The binder, a nanobody, covers a patch of strands, loops and short stretches of helix on a ComF family protein from Sporomusaceae, whose sequence here may be just one domain. The surface mixes hydrophobic side chains, exposed backbone and charged groups. Every structure and binding effect described here is computed, and none is measured.

Target sequence: MLGTLVKACLDLVYPPKCPGCGKAVAEHGQWCPLCLGPVLSLKALSPALHRLKHLAGCFIVCQYSGAVRHLLQDIKFHGEDNKQAALAWLLTQAAGTVRFAGIDAVVPVPLHPKRRRERGYNQTELLFSSWSRKQGFLWLPDVLIRERETLPQWELPSNERRKNIRGAFRVQKSNLIQGKRILLVDDIFTTGATMDECAKTLLAVGAEKVEGLALASSSRG

Starting nanobody: DVQLVESGGGLVQPGGSLRLSCAASGRTSSTPFMGWFRQAPGKAREFVVAIFNNGSTQDAVSLEGRFTISRDNAKNTVYLQINSLRPEDTAVYYCASTPGVVVSEFFSYRYWEYWGQGTLVTVSS

Co-folded model of the target and the binder:
Amino acid sequence: MLGTLVKACLDLVYPPKCPGCGKAVAEHGQWCPLCLGPVLSLKALSPALHRLKHLAGCFIVCQYSGAVRHLLQDIKFHGEDNKQAALAWLLTQAAGTVRFAGIDAVVPVPLHPKRRRERGYNQTELLFSSWSRKQGFLWLPDVLIRERETLPQWELPSNERRKNIRGAFRVQKSNLIQGKRILLVDDIFTTGATMDECAKTLLAVGAEKVEGLALASSSRG
Amino acid sequence: DVQLVESGGGLVQPGGSLRLSCAASGRTSSTPFMGWFRQAPGKAREFVVAIFNNGSTQDAVSLEGRFTISRDNAKNTVYLQINSLRPEDTAVYYCASTPGVVVSEFFSYRYWEYWGQGTLVTVSS
Repeated sequence: MLGTLVKACLDLVYPPKCPGCGKAVAEHGQWCPLCLGPVLSLKALSPALHRLKHLAGCFIVCQYSGAVRHLLQDIKFHGEDNKQAALAWLLTQAAGTVRFAGIDAVVPVPLHPKRRRERGYNQTELLFSSWSRKQGFLWLPDVLIRERETLPQWELPSNERRKNIRGAFRVQKSNLIQGKRILLVDDIFTTGATMDECAKTLLAVGAEKVEGLALASSSRG
Repeated sequence: DVQLVESGGGLVQPGGSLRLSCAASGRTSSTPFMGWFRQAPGKAREFVVAIFNNGSTQDAVSLEGRFTISRDNAKNTVYLQINSLRPEDTAVYYCASTPGVVVSEFFSYRYWEYWGQGTLVTVSS
């Protein structure tokens, strides 16, 4: 195929490398087996230990350390396609290990419209949209809206983060949410304040249950 | 259909160690992760620890790292190493699995689909 010839030429100039160690891999975005094992660290987070009032639990795919941390930081500020593909590939590998059940629709945590205009995309949508559709889930990227620009959560002590995000979200097209079991997705779980407020907002318009999935967690547990 | 068979229970003294095994047979492709629950007399069945096919583990925080789970995918067998045994660890230990994850119910025994018969661990002074 013509695409195969083009790929072969580009790979001579820009060979695909493992994001973790830099060794050669078959395709851009792939991780070598030695790096994949430690990176893919599946965990279930307890709502009680994380003081979640509305989110019914959260599953984490990776440790927020090393190459994953750098890739997540790079995507937020630089938007490079290969780094996005490397993170999305980790979700694909997790799907081979864990199949999520009892889910009607997937909703991403929204980026504030100002930040979306500046960045040109919502990294959470880029990471989860293809995965969601491949799992057979209804993908609903436009139902949850972030209305208020808040202070960055990382600038605040953990005990102030819930006040900062209170009331920041609204649901549009609420008929798509009513009676549904929602999987709320985000790139990084920290204290869970953002996801918990999103869950509160979705429940207020009639969601049956809101559960979480994050690519990585900066929280220990 | 998946069958789970526990073994290795018994009587041990406080401070001792015990290794439980759970062999899975049948449609083992329906066991992407396996776990252990326990039920003390007069109490509800509670989550102890789980392991995924990729080796990731999840334990109950209250167990303070005394419970170590491992998996031999070639033998479809999961092992639970219990160290520094205490009288409050006395319970029937159940192996369990389920083909899919319900995030909100991961720690609840009601969510898990396949169960072994249980193996009794007694810790007595």

Numbering runs sequentially along each chain and follows no antibody scheme. Replacements are always in the binder, and each variant is made from and compared with the running best, initially the starting nanobody.

Problem: Phe106 in CDR3 rests against the target's Ala44 and Phe59. What does Phe106His do?

Solution: Computed binding goes down sharply, and no reliable bound arrangement emerges. Histidine keeps a ring but is smaller and more polar, which probably suits this hydrophobic spot poorly.

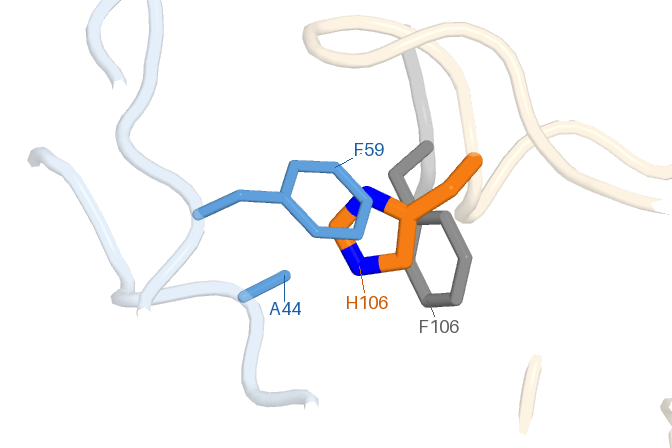
Phe106His beside target Ala44 and Phe59, with the old side chain gray, the new one orange and target residues blue. Here and below, any dashes link polar atoms that lie close in one sampled model; some don't hold up in repeat predictions, and the text doesn't count them.

Problem: Asn54 in CDR2 hydrogen bonds to the backbone of target Leu40. How does Asn54Lys fare?

Solution: It is predicted to strengthen binding and becomes the running best. The lysine only grazes target Leu40, Gln93 and Thr97, while binder Phe52 trades target Phe59 for Ala94. These contacts do not clearly explain the gain.

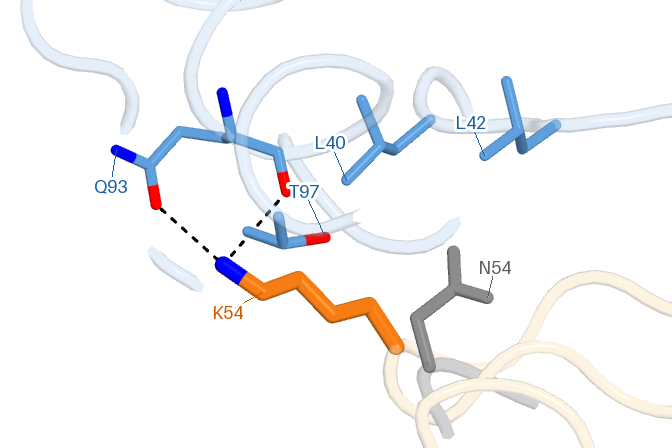
Asn54Lys with target Leu40, Leu42, Gln93 and Thr97.

Problem: Thr57 in CDR2 has no lasting contact with the target. What follows from Thr57Glu?

Solution: The replacement is predicted to weaken binding. Glutamate finds no stable partner either, and the binder shifts on the target. Direct contacts offer no explanation, though the added charge or an altered loop shape might contribute.

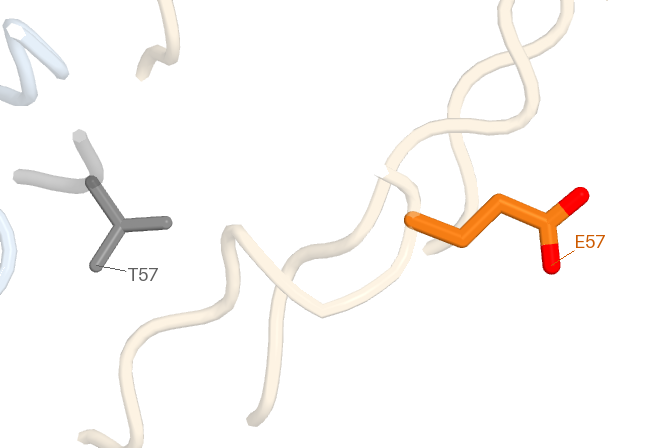
Thr57Glu, with the old binder overlaid on the new pose and no target residue near enough to draw.

Problem: Lys54 in CDR2 grazes target Leu40, Gln93 and Thr97. In CDR3, Val103 sits against target Gly57, Cys58, Phe59, Phe100 and Glu211, and Phe107 against target Ala44. What happens with Lys54Gly, Val103Gly and Phe107Asp together?

Solution: The set is predicted to be severely damaging, and the model cannot place the binder with confidence. Stripping hydrophobic side chains from CDR3 is a plausible cause, but the three effects cannot be separated.

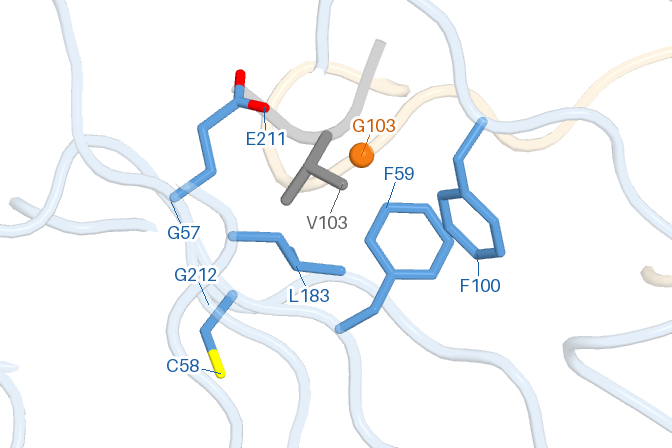
Val103Gly overlaid on the earlier pose, near target Cys58, Phe59, Phe100 and Glu211.

Problem: Ser56 in CDR2 brushes target Leu40. In CDR3, Pro99 brushes target Arg99 and Val102 lies against target Ala101. What is the effect of Ser56Val, Pro99Gly and Val102Ile?

Solution: Computed binding goes up, and this variant, which retains Lys54, becomes the running best. Val56 lightly touches target Lys43, Ile102 stays on target Ala101, and Gly99 forms a backbone-to-backbone hydrogen bond with target Arg99. Binder Ser30 and Thr57 gain hydrogen bonds to target Arg99 and Ala44 respectively, although binder Pro32 leaves target Val98. Glycine has the backbone NH and flexibility that proline lacks, which may help the chains pair, but no replacement can be credited alone.

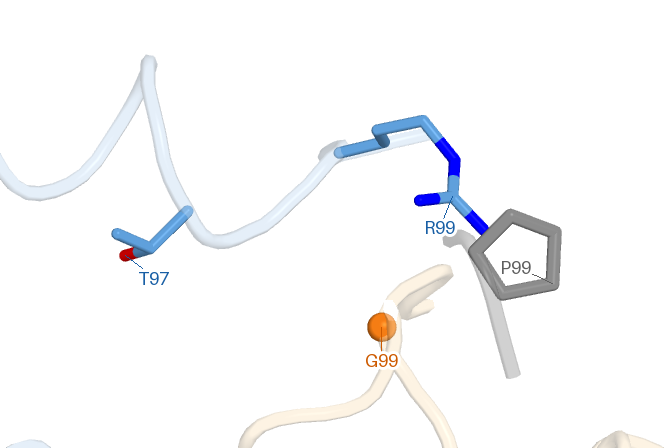
Pro99Gly with target Thr97 and Arg99.

Problem: Val103 in CDR3 nestles among target Gly57, Cys58, Phe59, Phe100 and Glu211. How does Val103Phe compare?

Solution: It is predicted to be tolerated, with binding about unchanged, so the running best stands. The ring gives up target Gly57 and Cys58 but reaches target Ile103, Leu183 and Leu213. Binder Ser30, Ser104 and Phe106 each lose contact with a partner, perhaps cancelling the benefit of the new hydrophobic packing.

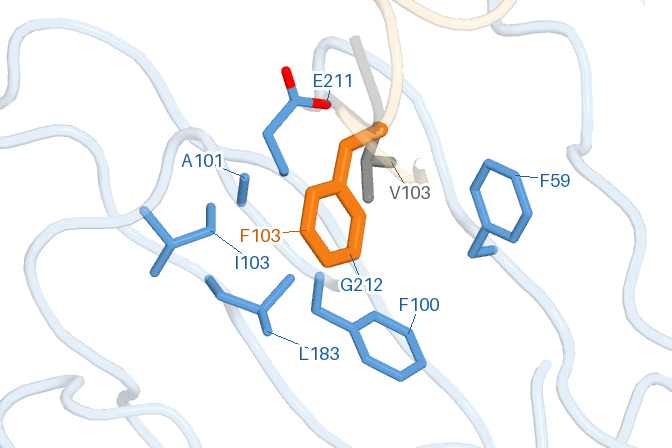
Val103Phe with target Phe59, Phe100, Ile103, Leu183 and Glu211.

Problem: Gly55 in CDR2 lies in light contact with target Ser41, Leu42, Lys43 and Gln63. What does Gly55Ile do?

Solution: It is predicted to weaken binding greatly. The binder shifts, and the isoleucine merely skims target Gly37. Binder Thr57 loses its hold on target Ala44, and binder Asp59 its hydrogen bond to target Ser46. The loop probably needs glycine's small size or backbone freedom to lie this close.

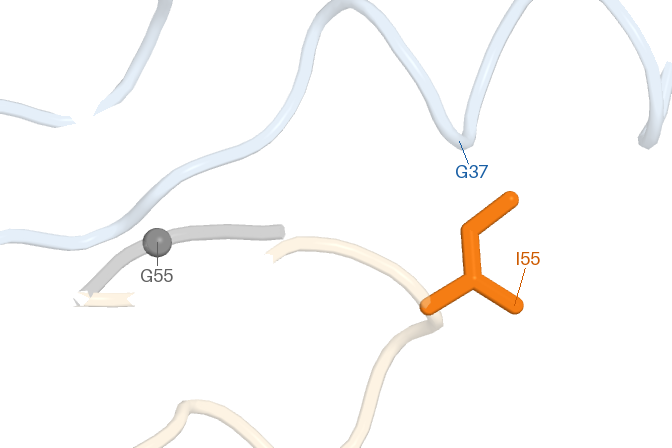
Gly55Ile near target Gly37, with the old binder overlaid on the new pose.

Problem: In CDR3, Gly99 pairs with the backbone of target Arg99, Val103 occupies its site by target Phe59 and Phe100, and Phe107 covers target Ala44, Leu45 and Ser46. How do Gly99Trp, Val103Asn and Phe107Asn fare?

Solution: Computed binding falls steeply, leaving no trustworthy model of the complex. Tryptophan may crowd the backbone pairing, and the asparagines put polar amides where hydrophobic groups sat. Any of these could be responsible.

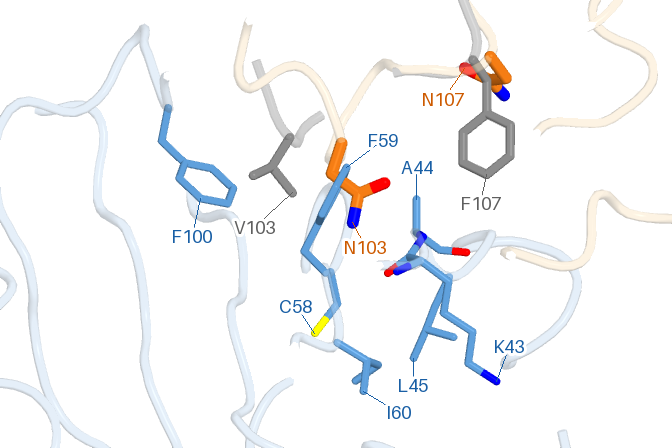
Val103Asn and Phe107Asn overlaid on the earlier pose, near target Ala44, Leu45, Phe59 and Phe100.

Problem: Val56 in CDR2 grazes target Lys43. In CDR3, Gly100 grazes target Arg99 and Val103 sits by target Gly57, Phe59 and Phe100. What comes of Val56Glu, Gly100Leu and Val103Leu?

Solution: Together they are predicted to be damaging. Glu56 and Leu100 now press against target Lys43 and Arg99 respectively, and Leu103 keeps most of valine's partners. However, binder Phe52 leaves target Val98 and binder Thr57 leaves target Ala44. The new packing may come at the cost of how CDR2 is seated.

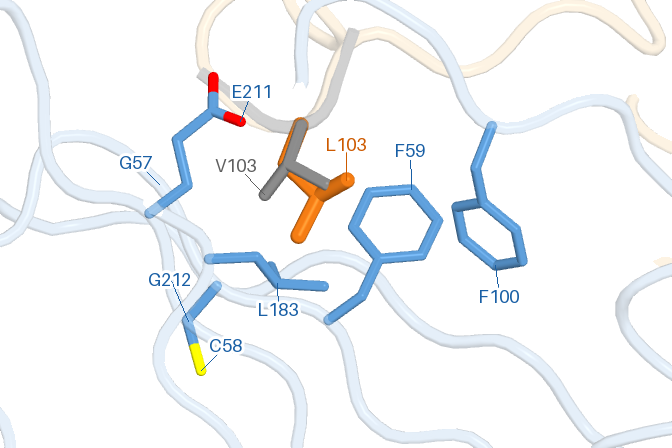
Val103Leu with target Cys58, Phe59, Phe100 and Glu211.

Problem: Ser104 in CDR3 contacts target Ala56 and hydrogen bonds to target Lys209 and, through its own backbone, to target Glu211. What does Ser104Val do?

Solution: A large drop in binding is predicted. The binder adopts a different pose, with valine against target Arg181 and its backbone bonded to target Lys209. Valine is bulkier and has no hydroxyl, so it probably cannot reproduce serine's close polar fit.

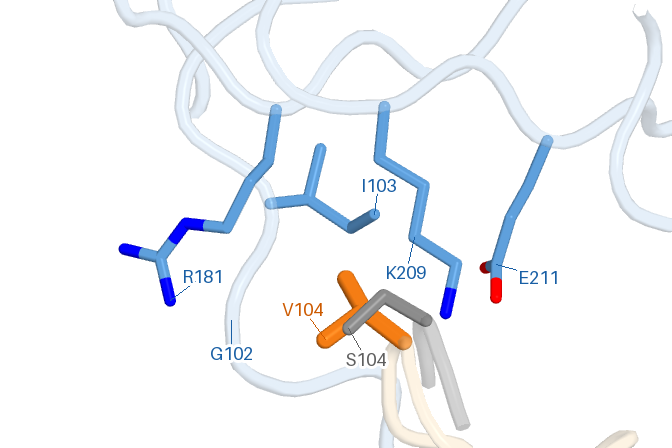
Ser104Val near target Arg181, Lys209 and Glu211, with the old binder overlaid on the new pose.

Problem: In CDR2, Phe52 lies over target Leu40, Ser41, Leu42 and Val98, and Thr57 bonds to the backbone of target Ala44. Val103 in CDR3 sits by target Phe59 and Phe100. What is the result of Phe52Pro, Thr57Arg and Val103Ile?

Solution: The combination is predicted to weaken binding markedly. The pose shifts, Pro52 retains only target Leu42, and Arg57 has no steady partner. Ile103 keeps all of valine's contacts, which suggests, without proving, that the trouble lies in CDR2.

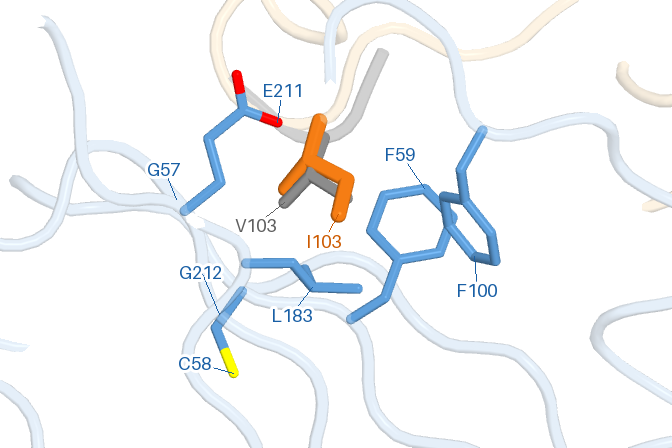
Val103Ile with target Gly57, Cys58, Phe59, Phe100 and Glu211.

Problem: Phe106 in CDR3 leans on target Ala44 and Phe59. How does Phe106Pro fare?

Solution: It is predicted to be highly damaging, and the binder's placement becomes uncertain. Proline removes the aromatic ring and constrains the backbone. Taken with the histidine result, this suggests that the site needs a large hydrophobic side chain.

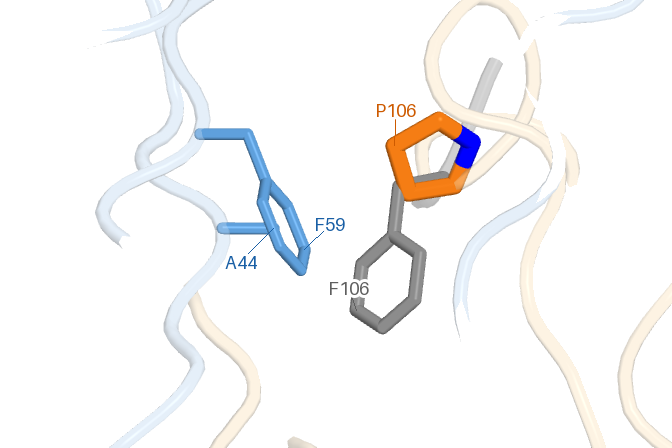
Phe106Pro with target Ala44 and Phe59.

Problem: Val56 in CDR2 skims target Lys43, while Val103 and Phe106 in CDR3 both touch target Phe59. What happens with Val56Asn, Val103Glu and Phe106Tyr?

Solution: Computed binding goes down a long way, with no dependable pose. Glutamate would bring a negative charge into a largely hydrophobic site beside target Glu211, a likely penalty. Whether tyrosine alone would be accepted remains unknown.

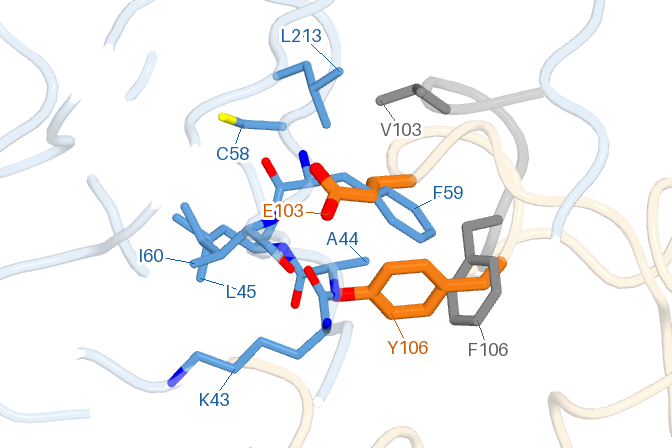
Val103Glu and Phe106Tyr overlaid on the earlier pose, near target Ala44, Cys58 and Phe59.

Problem: In CDR2 of the running best, Asn53 bonds to the backbone of target Leu40, and Lys54 now rests on target Pro38, with its backbone bonded to target Ser41 and Gln63. Phe107 in CDR3 covers target Ala44, Leu45 and Ser46. What do Asn53Gln, Lys54Asn and Phe107His do?

Solution: They are predicted to weaken binding substantially. Only glancing contacts remain: Gln53 with target Thr97, Asn54 with target Gly37 and Leu40, and His107 with target Ala44. Binder Gln58 takes over from Thr57 in bonding to target Ala44. Both loops seem to loosen, and the blame cannot be apportioned.

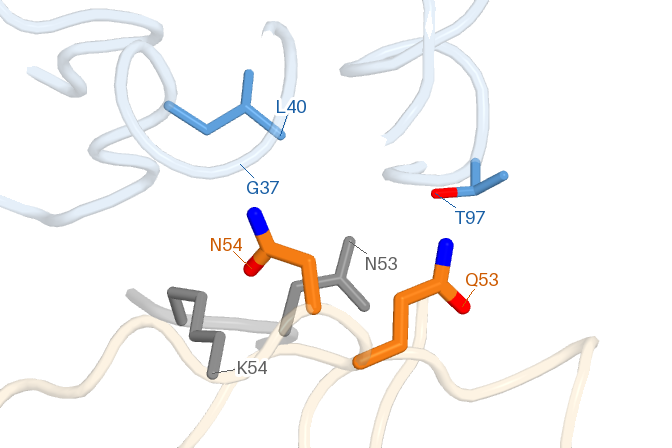
Lys54Asn and Asn53Gln near target Gly37, Leu40 and Thr97, with the old binder overlaid on the new pose.

Problem: In CDR3, Val103 and Phe106 flank target Phe59, and Glu105 forms a salt bridge with target Lys209. What follows from Val103Thr, Glu105Lys and Phe106Val?

Solution: The predicted damage is severe, and no convincing complex emerges. Charge reversal opposite a lysine, a more polar residue at binder position 103 and the missing ring could each contribute.

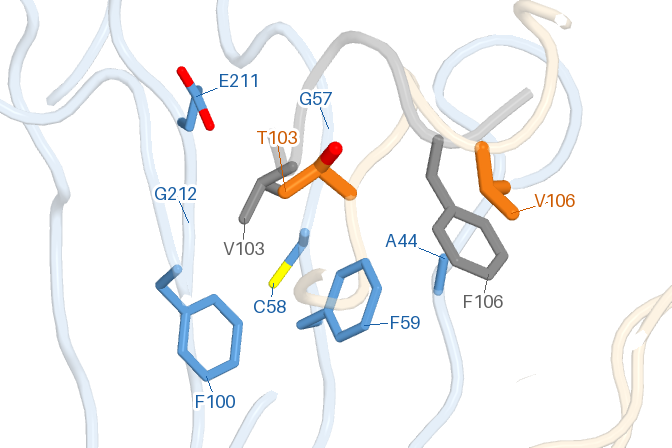
Val103Thr and Phe106Val overlaid on the earlier pose, near target Ala44, Phe59, Phe100 and Glu211.

Problem: Ser104 in CDR3 sits by target Ala56 and bonds to target Lys209 and Glu211. How does Ser104Asn compare?

Solution: Computed binding drops heavily. In a different pose, asparagine lies against target Arg181 and Lys209, with its backbone bonded to target Lys209 and Glu211. Since both a polar and a nonpolar replacement displace the binder, serine's small size probably matters, perhaps along with its hydroxyl.

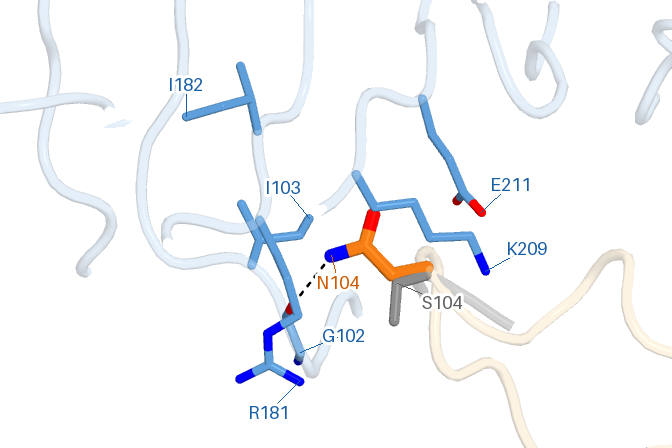
Ser104Asn near target Arg181, Lys209 and Glu211, with the old binder overlaid on the new pose.

The best design overall carries Asn54Lys, Ser56Val, Pro99Gly and Val102Ile. It is predicted to bind far more strongly than the start, and its interface is modelled with confidence.

Final nanobody: DVQLVESGGGLVQPGGSLRLSCAASGRTSSTPFMGWFRQAPGKAREFVVAIFNKGVTQDAVSLEGRFTISRDNAKNTVYLQINSLRPEDTAVYYCASTGGVIVSEFFSYRYWEYWGQGTLVTVSS

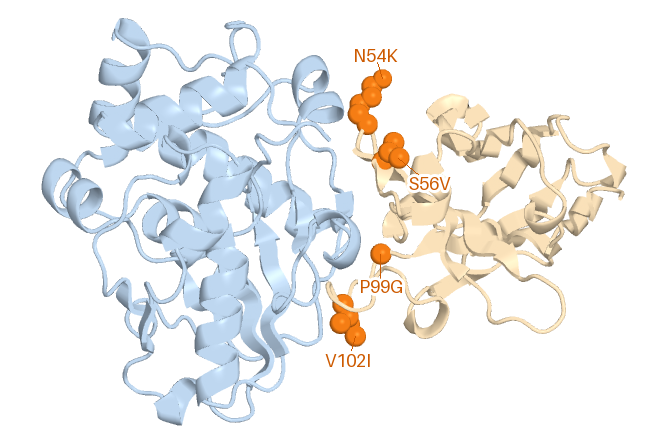
The whole final complex, with the target pale blue, the binder pale orange and side chains that differ from the start as orange spheres.

The predictions favor a hydrophobic CDR3 around target Phe59, Phe100 and Ala44. Binder Val101, Val103, Phe106 and Phe107 supply that surface, with the clearest evidence for phenylalanine at 106, while 103 accepts valine or phenylalanine. At the polar edge, they favor a small serine at binder 104 beside target Lys209 and Glu211. The best model also has binder Glu105 paired with target Lys209, and the backbones of binder Gly99 and Val101 bonded to target Arg99, though these features are not tested singly.

In CDR2, the predictions favor lysine over asparagine at 54, glycine at 55 and threonine over glutamate at 57, with binder Phe52 and Asn53 lying along the target loop from Leu40 to Leu42. They argue against added bulk at binder 55 or 104, losing the phenylalanine at 106 and, on the weaker evidence of combined replacements, polar or charged residues at 103 and 107.